# Editing a minibinder against bacterial acylphosphatase

The target was a bacterial acylphosphatase: MVIRRRVVISGLVQGVAFRWYTRSKARELGLLGWVRNLANGRVEATFEGEEQNVYKMIEWCRRGPSHSRVEDLKIYEESPTGEFSDFEIRHTGGTLW

The starting binder had this sequence: QLENLSPEKRFSAVDYLEDAILYRAFEQGNFEEAIKESRKLLELLKKGELTEEKVEKIFGKYISKKAFKEAWKEFKKFVKKLKSQ

A model of the two together, with the target as the first chain:
Amino acid sequence: MVIRRRVVISGLVQGVAFRWYTRSKARELGLLGWVRNLANGRVEATFEGEEQNVYKMIEWCRRGPSHSRVEDLKIYEESPTGEFSDFEIRHTGGTLW
Amino acid sequence: QLENLSPEKRFSAVDYLEDAILYRAFEQGNFEEAIKESRKLLELLKKGELTEEKVEKIFGKYISKKAFKEAWKEFKKFVKKLKSQ
């Protein structure tokens, strides 16, 4: 079953390559969507794909990469749209990588 | 150069610069070392001190001078794109 979840992650999560590791793991799990840094110091991501793999992705996010400390993770349920063709790191004005 | 952008766009520009540098650090085998310096970009932005010279001083030992100039050029193009929106 395909599901979509948006997560907002708080803690020591910027400046530790959280977005880069998130993209790598999401692609490994066959998930689509995006990840971005928020100006308030949090990380936000959307994961769309096979339900079991979306939950594996979220559990990975709770641990985070080696130099991070995840202090909180909020999950928001959204309807899958099929709009994504890849998993990307986002910025305002688009991504070149 | 960044002063005419909204706070959200300034933050997005610094994120873009970080990614442009880290991509090249990854290609040159210095990703883990460069990551440790990533927070300094936001610190420079907050101080109004985000300049090519200061960013190169921080990251120049992790990527070649050519790679740094390419990353900075891409960053300037991204900032120009943000200003046109």

All structures and binding outcomes here were computed, and none was measured in the lab.

## Around the target's Trp20

The first variant changed binder Asp15 to His and Phe31 to Ile, and predicted binding fell below the starting design, our initial baseline. Asp15, in helix 1, had hydrogen-bonded to target Asn37, while Phe31, in helix 2, had rested against target Trp20. The variant had no reliable pose, leaving it unclear which edit hurt.

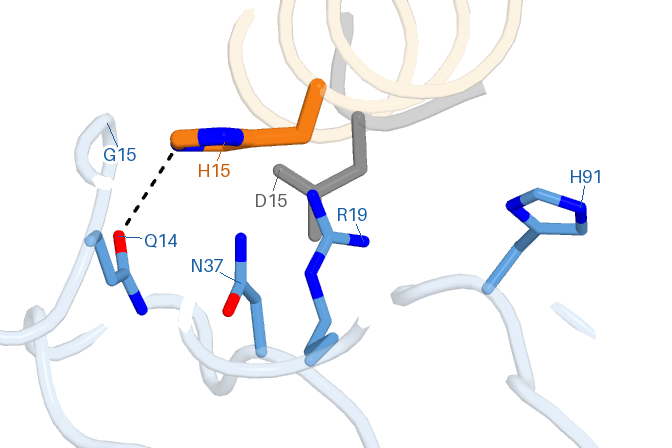
Asp15 to His near target Arg19, Asn37 and His91, with the old side chain gray, the new one orange and target residues blue. Dashes in these pictures mark polar contacts in a single prediction; the discussion ignores those that don't recur across predictions.

Changing Tyr23 to Phe and Glu74 to Asp left predicted binding on par with the baseline. Phe23 lay against target Trp20 just as tyrosine had, suggesting that the hydroxyl was dispensable. At position 74, in helix 4, neither side chain made lasting contact with the target.

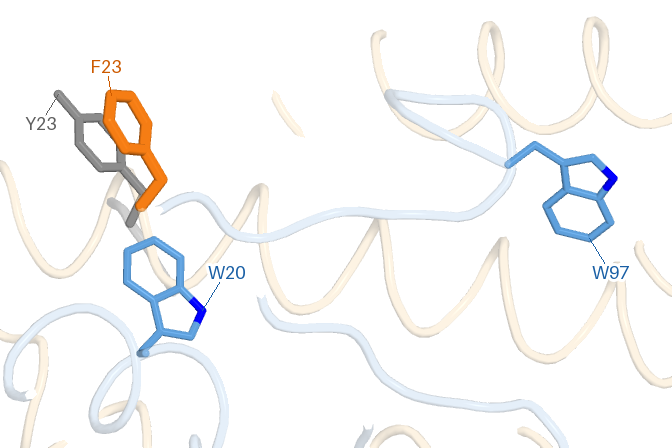
Tyr23 to Phe, beside target Trp20 and Trp97.

With Ser12 to Ala and Ile35 to Ser, expected binding was about unchanged. Ala12 still touched target Thr92 but could not hydrogen-bond to its backbone. Ser35 only grazed target Val16 and Ala17, where isoleucine had packed, and binder Tyr23 left target Trp20. The contacts did not explain why these losses were tolerated.

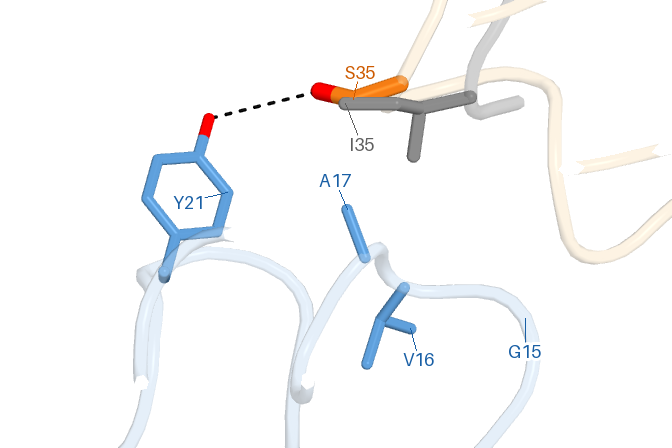
Ile35 to Ser, with target Gly15, Val16, Ala17 and Tyr21.

With Tyr23 to Arg and Lys81 to Gln in place, the binder was predicted to bind about as well as before. Arg23 still leaned on target Trp20, as arginine often does on aromatic rings, and neither residue at 81 held a contact. Binder Phe26 also reached Trp20, while binder Asp19 lost its salt bridge to target Arg19.

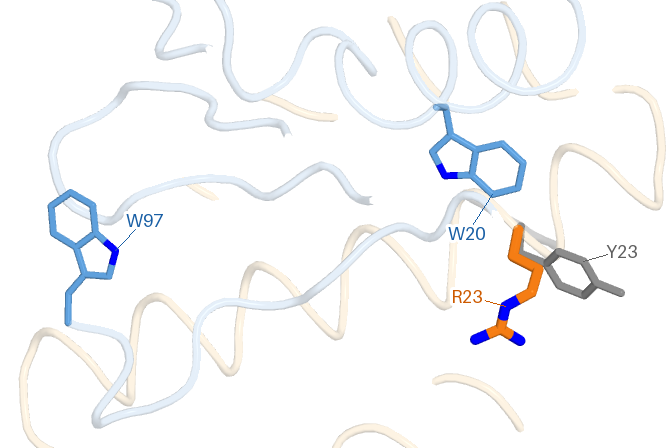
Tyr23 to Arg, beside target Trp20 and Trp97.

## Beside the target's Asn37 and Ala39

Next came Phe11 to Arg with Asp19 to Asn, and the computed effect on binding was negative. Phe11, in helix 1, had covered target Asn37, Leu38 and Ala39. Asp19 had paired with target Arg19 and hydrogen-bonded to target Trp20 and His91. No dependable pose emerged, but neutral asparagine cannot form a salt bridge, which may have contributed.

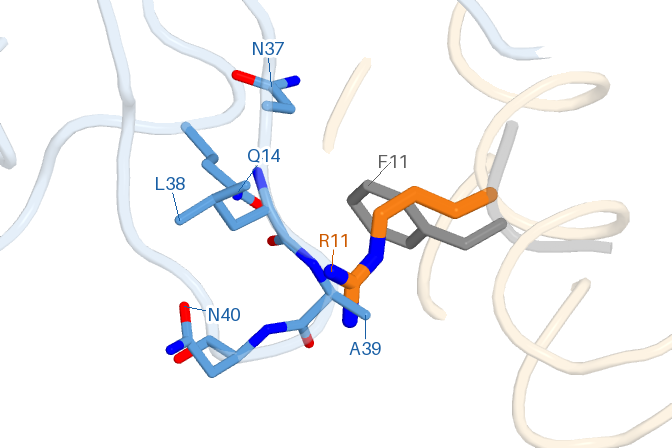
Phe11 to Arg, laid onto the earlier pose near target Asn37, Leu38 and Ala39.

After Phe11 to Glu and Phe78 to Leu, predicted affinity stood below the baseline. Two aromatic rings went at once, including the one in helix 4 that had touched target Thr92, and the pose was again uncertain. Both charged replacements at 11 had now fared poorly, though neither was tested alone.

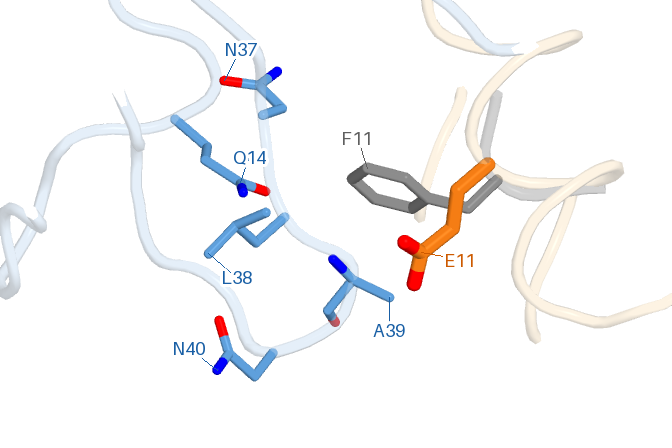
Phe11 to Glu, laid onto the earlier pose near target Gln14, Asn37 and Ala39.

Modelled binding moved neither up nor down with Glu8 to Leu and Arg39 to His. Glu8 had only brushed target Thr92, whereas Leu8 met target Ala39 and Asn40 in a shifted pose. His39 hydrogen-bonded to target His67, replacing arginine's contact with target Gly15. Binder Phe11 and Asp15 lost some packing, so gains and losses may have cancelled. The starting design remained the baseline.

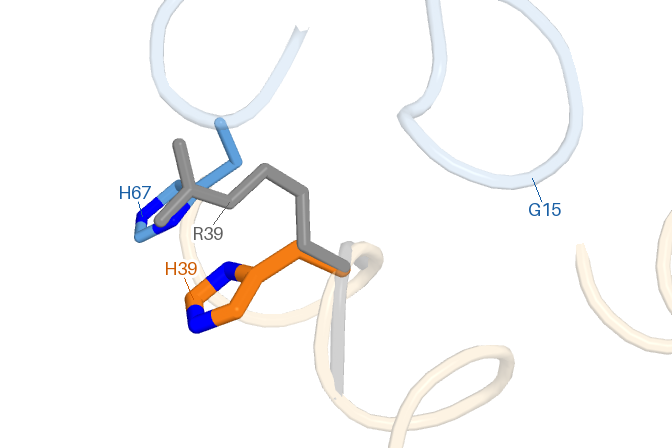
Arg39 to His near target Gly15 and His67, with the old binder laid onto the new pose.

Changing Phe11 to Gln and Ser38 to Met made the binder far superior in predicted binding. Gln11 kept phenylalanine's packing partners and added a hydrogen bond to target Gln14, which a neutral amide can do and a phenyl ring cannot. Met38, in helix 2, lay against target Gly15 as serine had, perhaps covering it more fully, since glycine leaves room for a larger neighbour.

Binder Arg39 also gained a hydrogen bond to the backbone of target Gln14, and binder Lys36 reached target His67, although binder Tyr16 left target His91. The credit could not be divided between the edits, and both entered the new baseline.

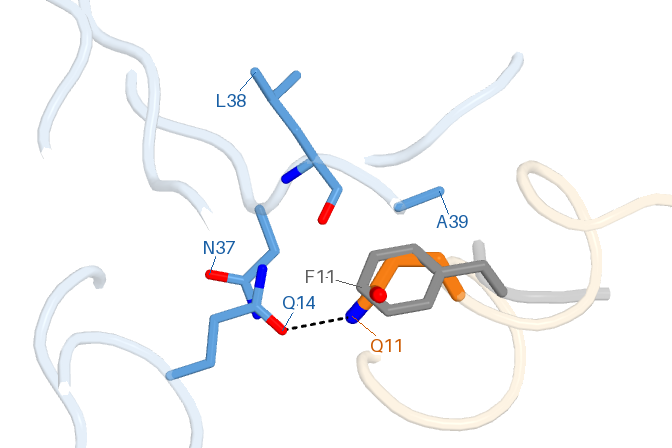
Phe11 to Gln, with target Gln14, Asn37, Leu38 and Ala39.

## The target's Gln14 loop and adjoining helix

Phe31 to Met together with Arg39 to Met was expected to weaken binding greatly. The pair removed a ring from target Trp20 and an arginine that now touched target Leu12 and Gly15 and bonded to the Gln14 backbone. Methionine's side chain cannot donate that hydrogen bond, though without a trustworthy pose this was only a possible cause.

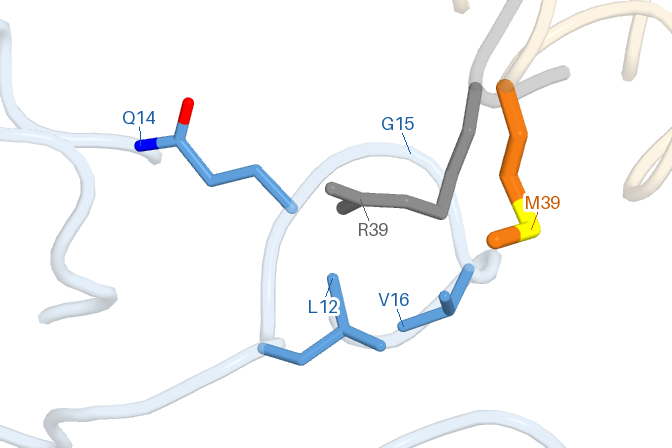
Arg39 to Met, near target Leu12, Gln14, Gly15 and Val16.

With Ile35 to Leu and Arg39 to Thr, the binder was predicted to bind much worse. Leu35 kept target Val16 and Ala17 but lost Tyr21 and His67, which isoleucine reached in this baseline. The short Thr39 held no contact, and binder Met38 came off target Gly15. Histidine had been tolerated at 39 earlier, so arginine may have mattered more once it bonded to the loop.

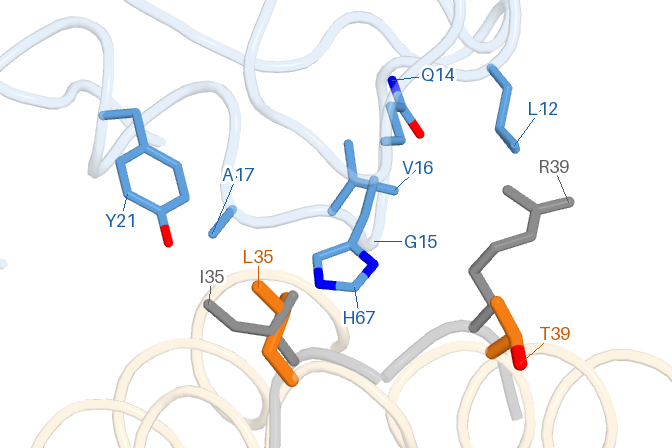
Ile35 to Leu and Arg39 to Thr, with target Gln14, Gly15, Val16, Ala17, Tyr21 and His67.

For Asp19 to Thr with Glu32 to Pro, the computed outcome was strongly negative. Threonine removed the charge facing target Arg19. Proline gave up Glu32's hydrogen bond to target Tyr21 and may also have strained helix 2. No convincing pose remained to distinguish these explanations.

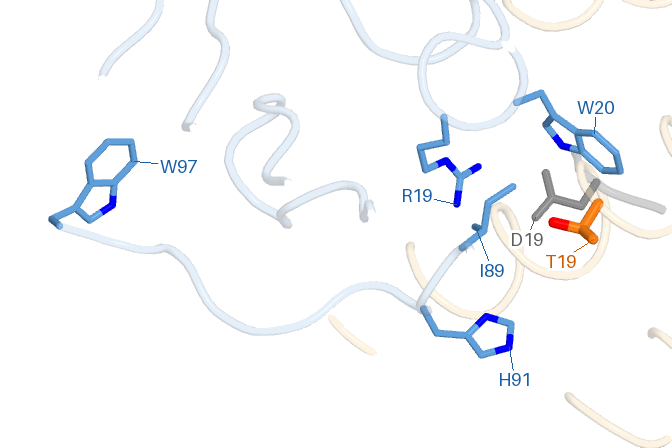
Asp19 to Thr, among target Arg19, Trp20, His91 and Trp97.

Predicted affinity after Gln11 to His and Ile35 to Met was far below the baseline. His11 touched only target Ala39, losing the hydrogen bond to target Gln14. Met35 retained target Val16, Ala17 and His67 but not Tyr21. Both side chains seemed to fit less closely, and binder Tyr16's return to target His91 did not compensate.

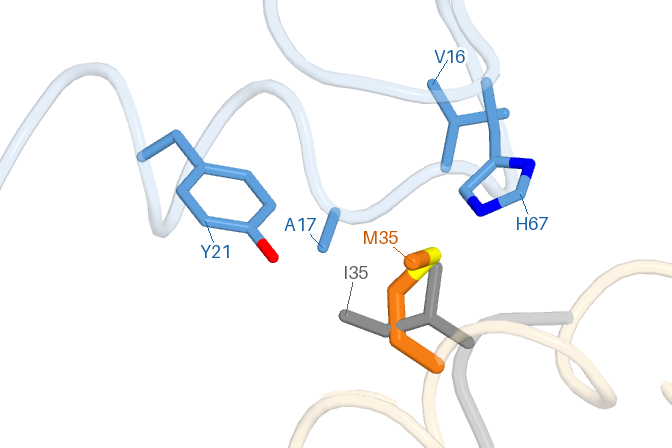
Ile35 to Met, with target Val16, Ala17, Tyr21 and His67.

## Where helices 1 and 2 meet the target

Modelled binding moved downward with Phe31 to Leu and Lys36 to Ser. Leu31 still met target Trp20, but the shorter Ser36 scarcely reached target His67. Despite new contacts, including a salt bridge from binder Asp15 to target Arg19, binder Gln11 and Asp19 lost their hydrogen bonds to target Gln14 and Trp20, respectively. The cost may thus have arisen away from the edited sites.

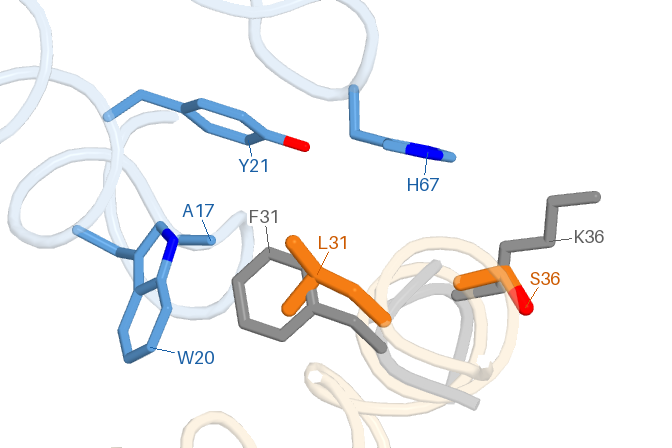
Phe31 to Leu and Lys36 to Ser, with target Trp20, Tyr21 and His67.

Glu18 to Asp with Leu42 to Lys made the binder far inferior to the baseline in computed binding. Aspartate kept the charge but, one carbon shorter, lost the salt bridge to target Arg19. Lys42 traded leucine's packing against target Gln14 for a hydrogen bond. Lost reach at 18 was a likely cause, though lysine may have shared the blame.

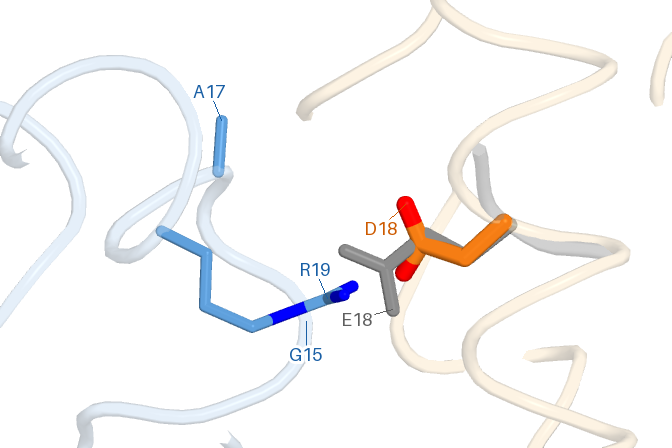
Glu18 to Asp, near target Gly15, Ala17 and Arg19.

Ile35 to His plus Met38 to Ser was expected to weaken binding sharply. The binder took a different pose, in which His35 hydrogen-bonded to the backbone of target Gly15 in place of isoleucine's broad packing, and Ser38 had no stable partner. A polar bond apparently could not replace the two nonpolar side chains.

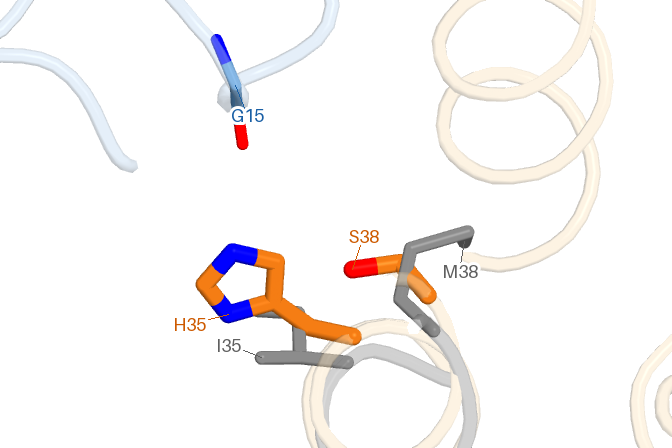
Ile35 to His and Met38 to Ser near target Gly15, with the old binder laid onto the new pose.

With Tyr16 to Thr and Leu22 to Val, the binder was predicted to bind worse. Tyr16 had rested on target Trp97, whereas Thr16 only skimmed target His91 and Leu96. Val22 still touched target Trp20, but binder Gln11 lost its bond to target Gln14 and binder Ile35 left target Tyr21. Two smaller, beta-branched residues may have unsettled helix 1.

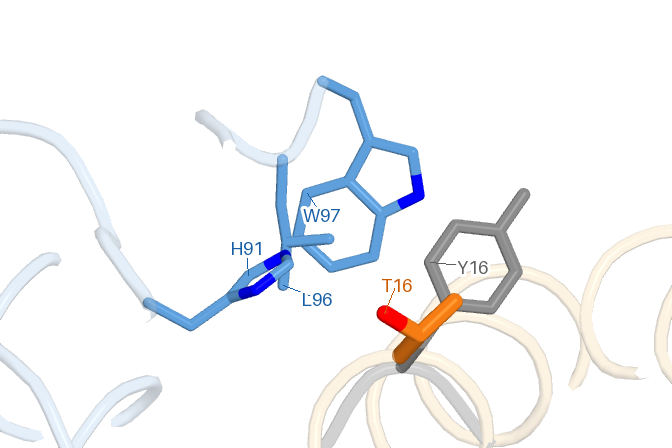
Tyr16 to Thr, near target His91, Leu96 and Trp97.

For Asp15 to Ser with Leu42 to Tyr, the computed outcome was positive for binding. Ser15 kept the hydrogen bond to target Asn37 while giving up aspartate's packing. Tyr42 touched target Gly15 as well as Gln14 and added its own hydrogen bond to Asn37, probably because its ring and hydroxyl reach farther than leucine. Binder Tyr23 gained target Trp97, while binder Gln11 left Asn37. Neither edit was tested alone, and both were kept.

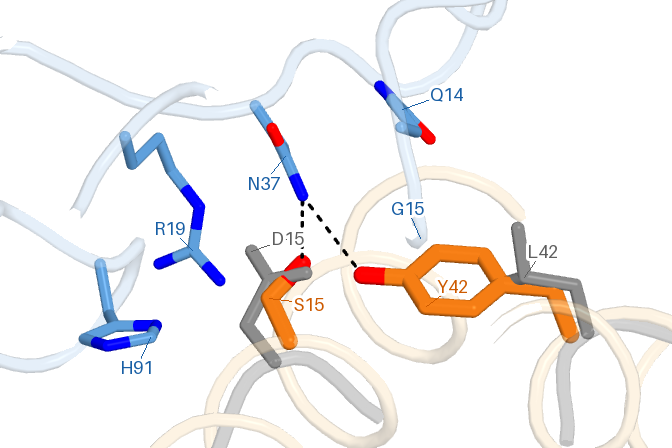
Asp15 to Ser and Leu42 to Tyr, with target Gln14, Gly15, Arg19, Asn37 and His91.

## What this target wants

That variant was the best overall, with predicted binding far above the start. It carried Phe11 to Gln, Asp15 to Ser, Ser38 to Met and Leu42 to Tyr.

Final sequence: QLENLSPEKRQSAVSYLEDAILYRAFEQGNFEEAIKEMRKLYELLKKGELTEEKVEKIFGKYISKKAFKEAWKEFKKFVKKLKSQ

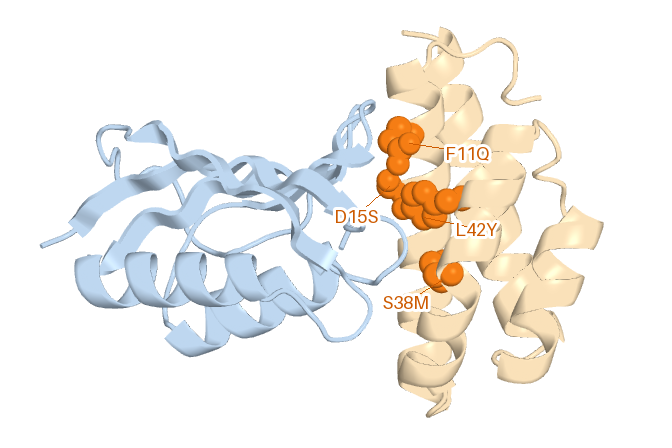
The final complex, with the target pale blue, the binder pale orange and side chains that differ from the start as orange spheres.

Since edits came in pairs, each positional preference is an inference. On binder helix 1, the predictions favor neutral hydrogen-bonding side chains: Gln11 for target Gln14, and a compact Ser15 for target Asn37. They also favor acids facing target Arg19, with glutamate's full length at 18 and aspartate at 19. Binder Tyr16, Leu22 and Phe31 supply bulk against the target's aromatic patch of Trp20, His91 and Trp97, while position 23 accepted tyrosine, phenylalanine or arginine in the starting design.

On binder helix 2, the predictions favor close coverage of the target's Gln14 loop: Ile35 against Val16 and Ala17, Met38 against Gly15, Arg39 bonded to the backbone, and Tyr42 linking the loop to Asn37.

They argue against a charge or histidine at binder position 11, shortening or neutralizing the acids at 18 and 19, and proline at 32. Replacing Ile35 or Arg39 was tolerated at first, but once Gln11 and Met38 were present, every variant that did so was predicted to bind far worse.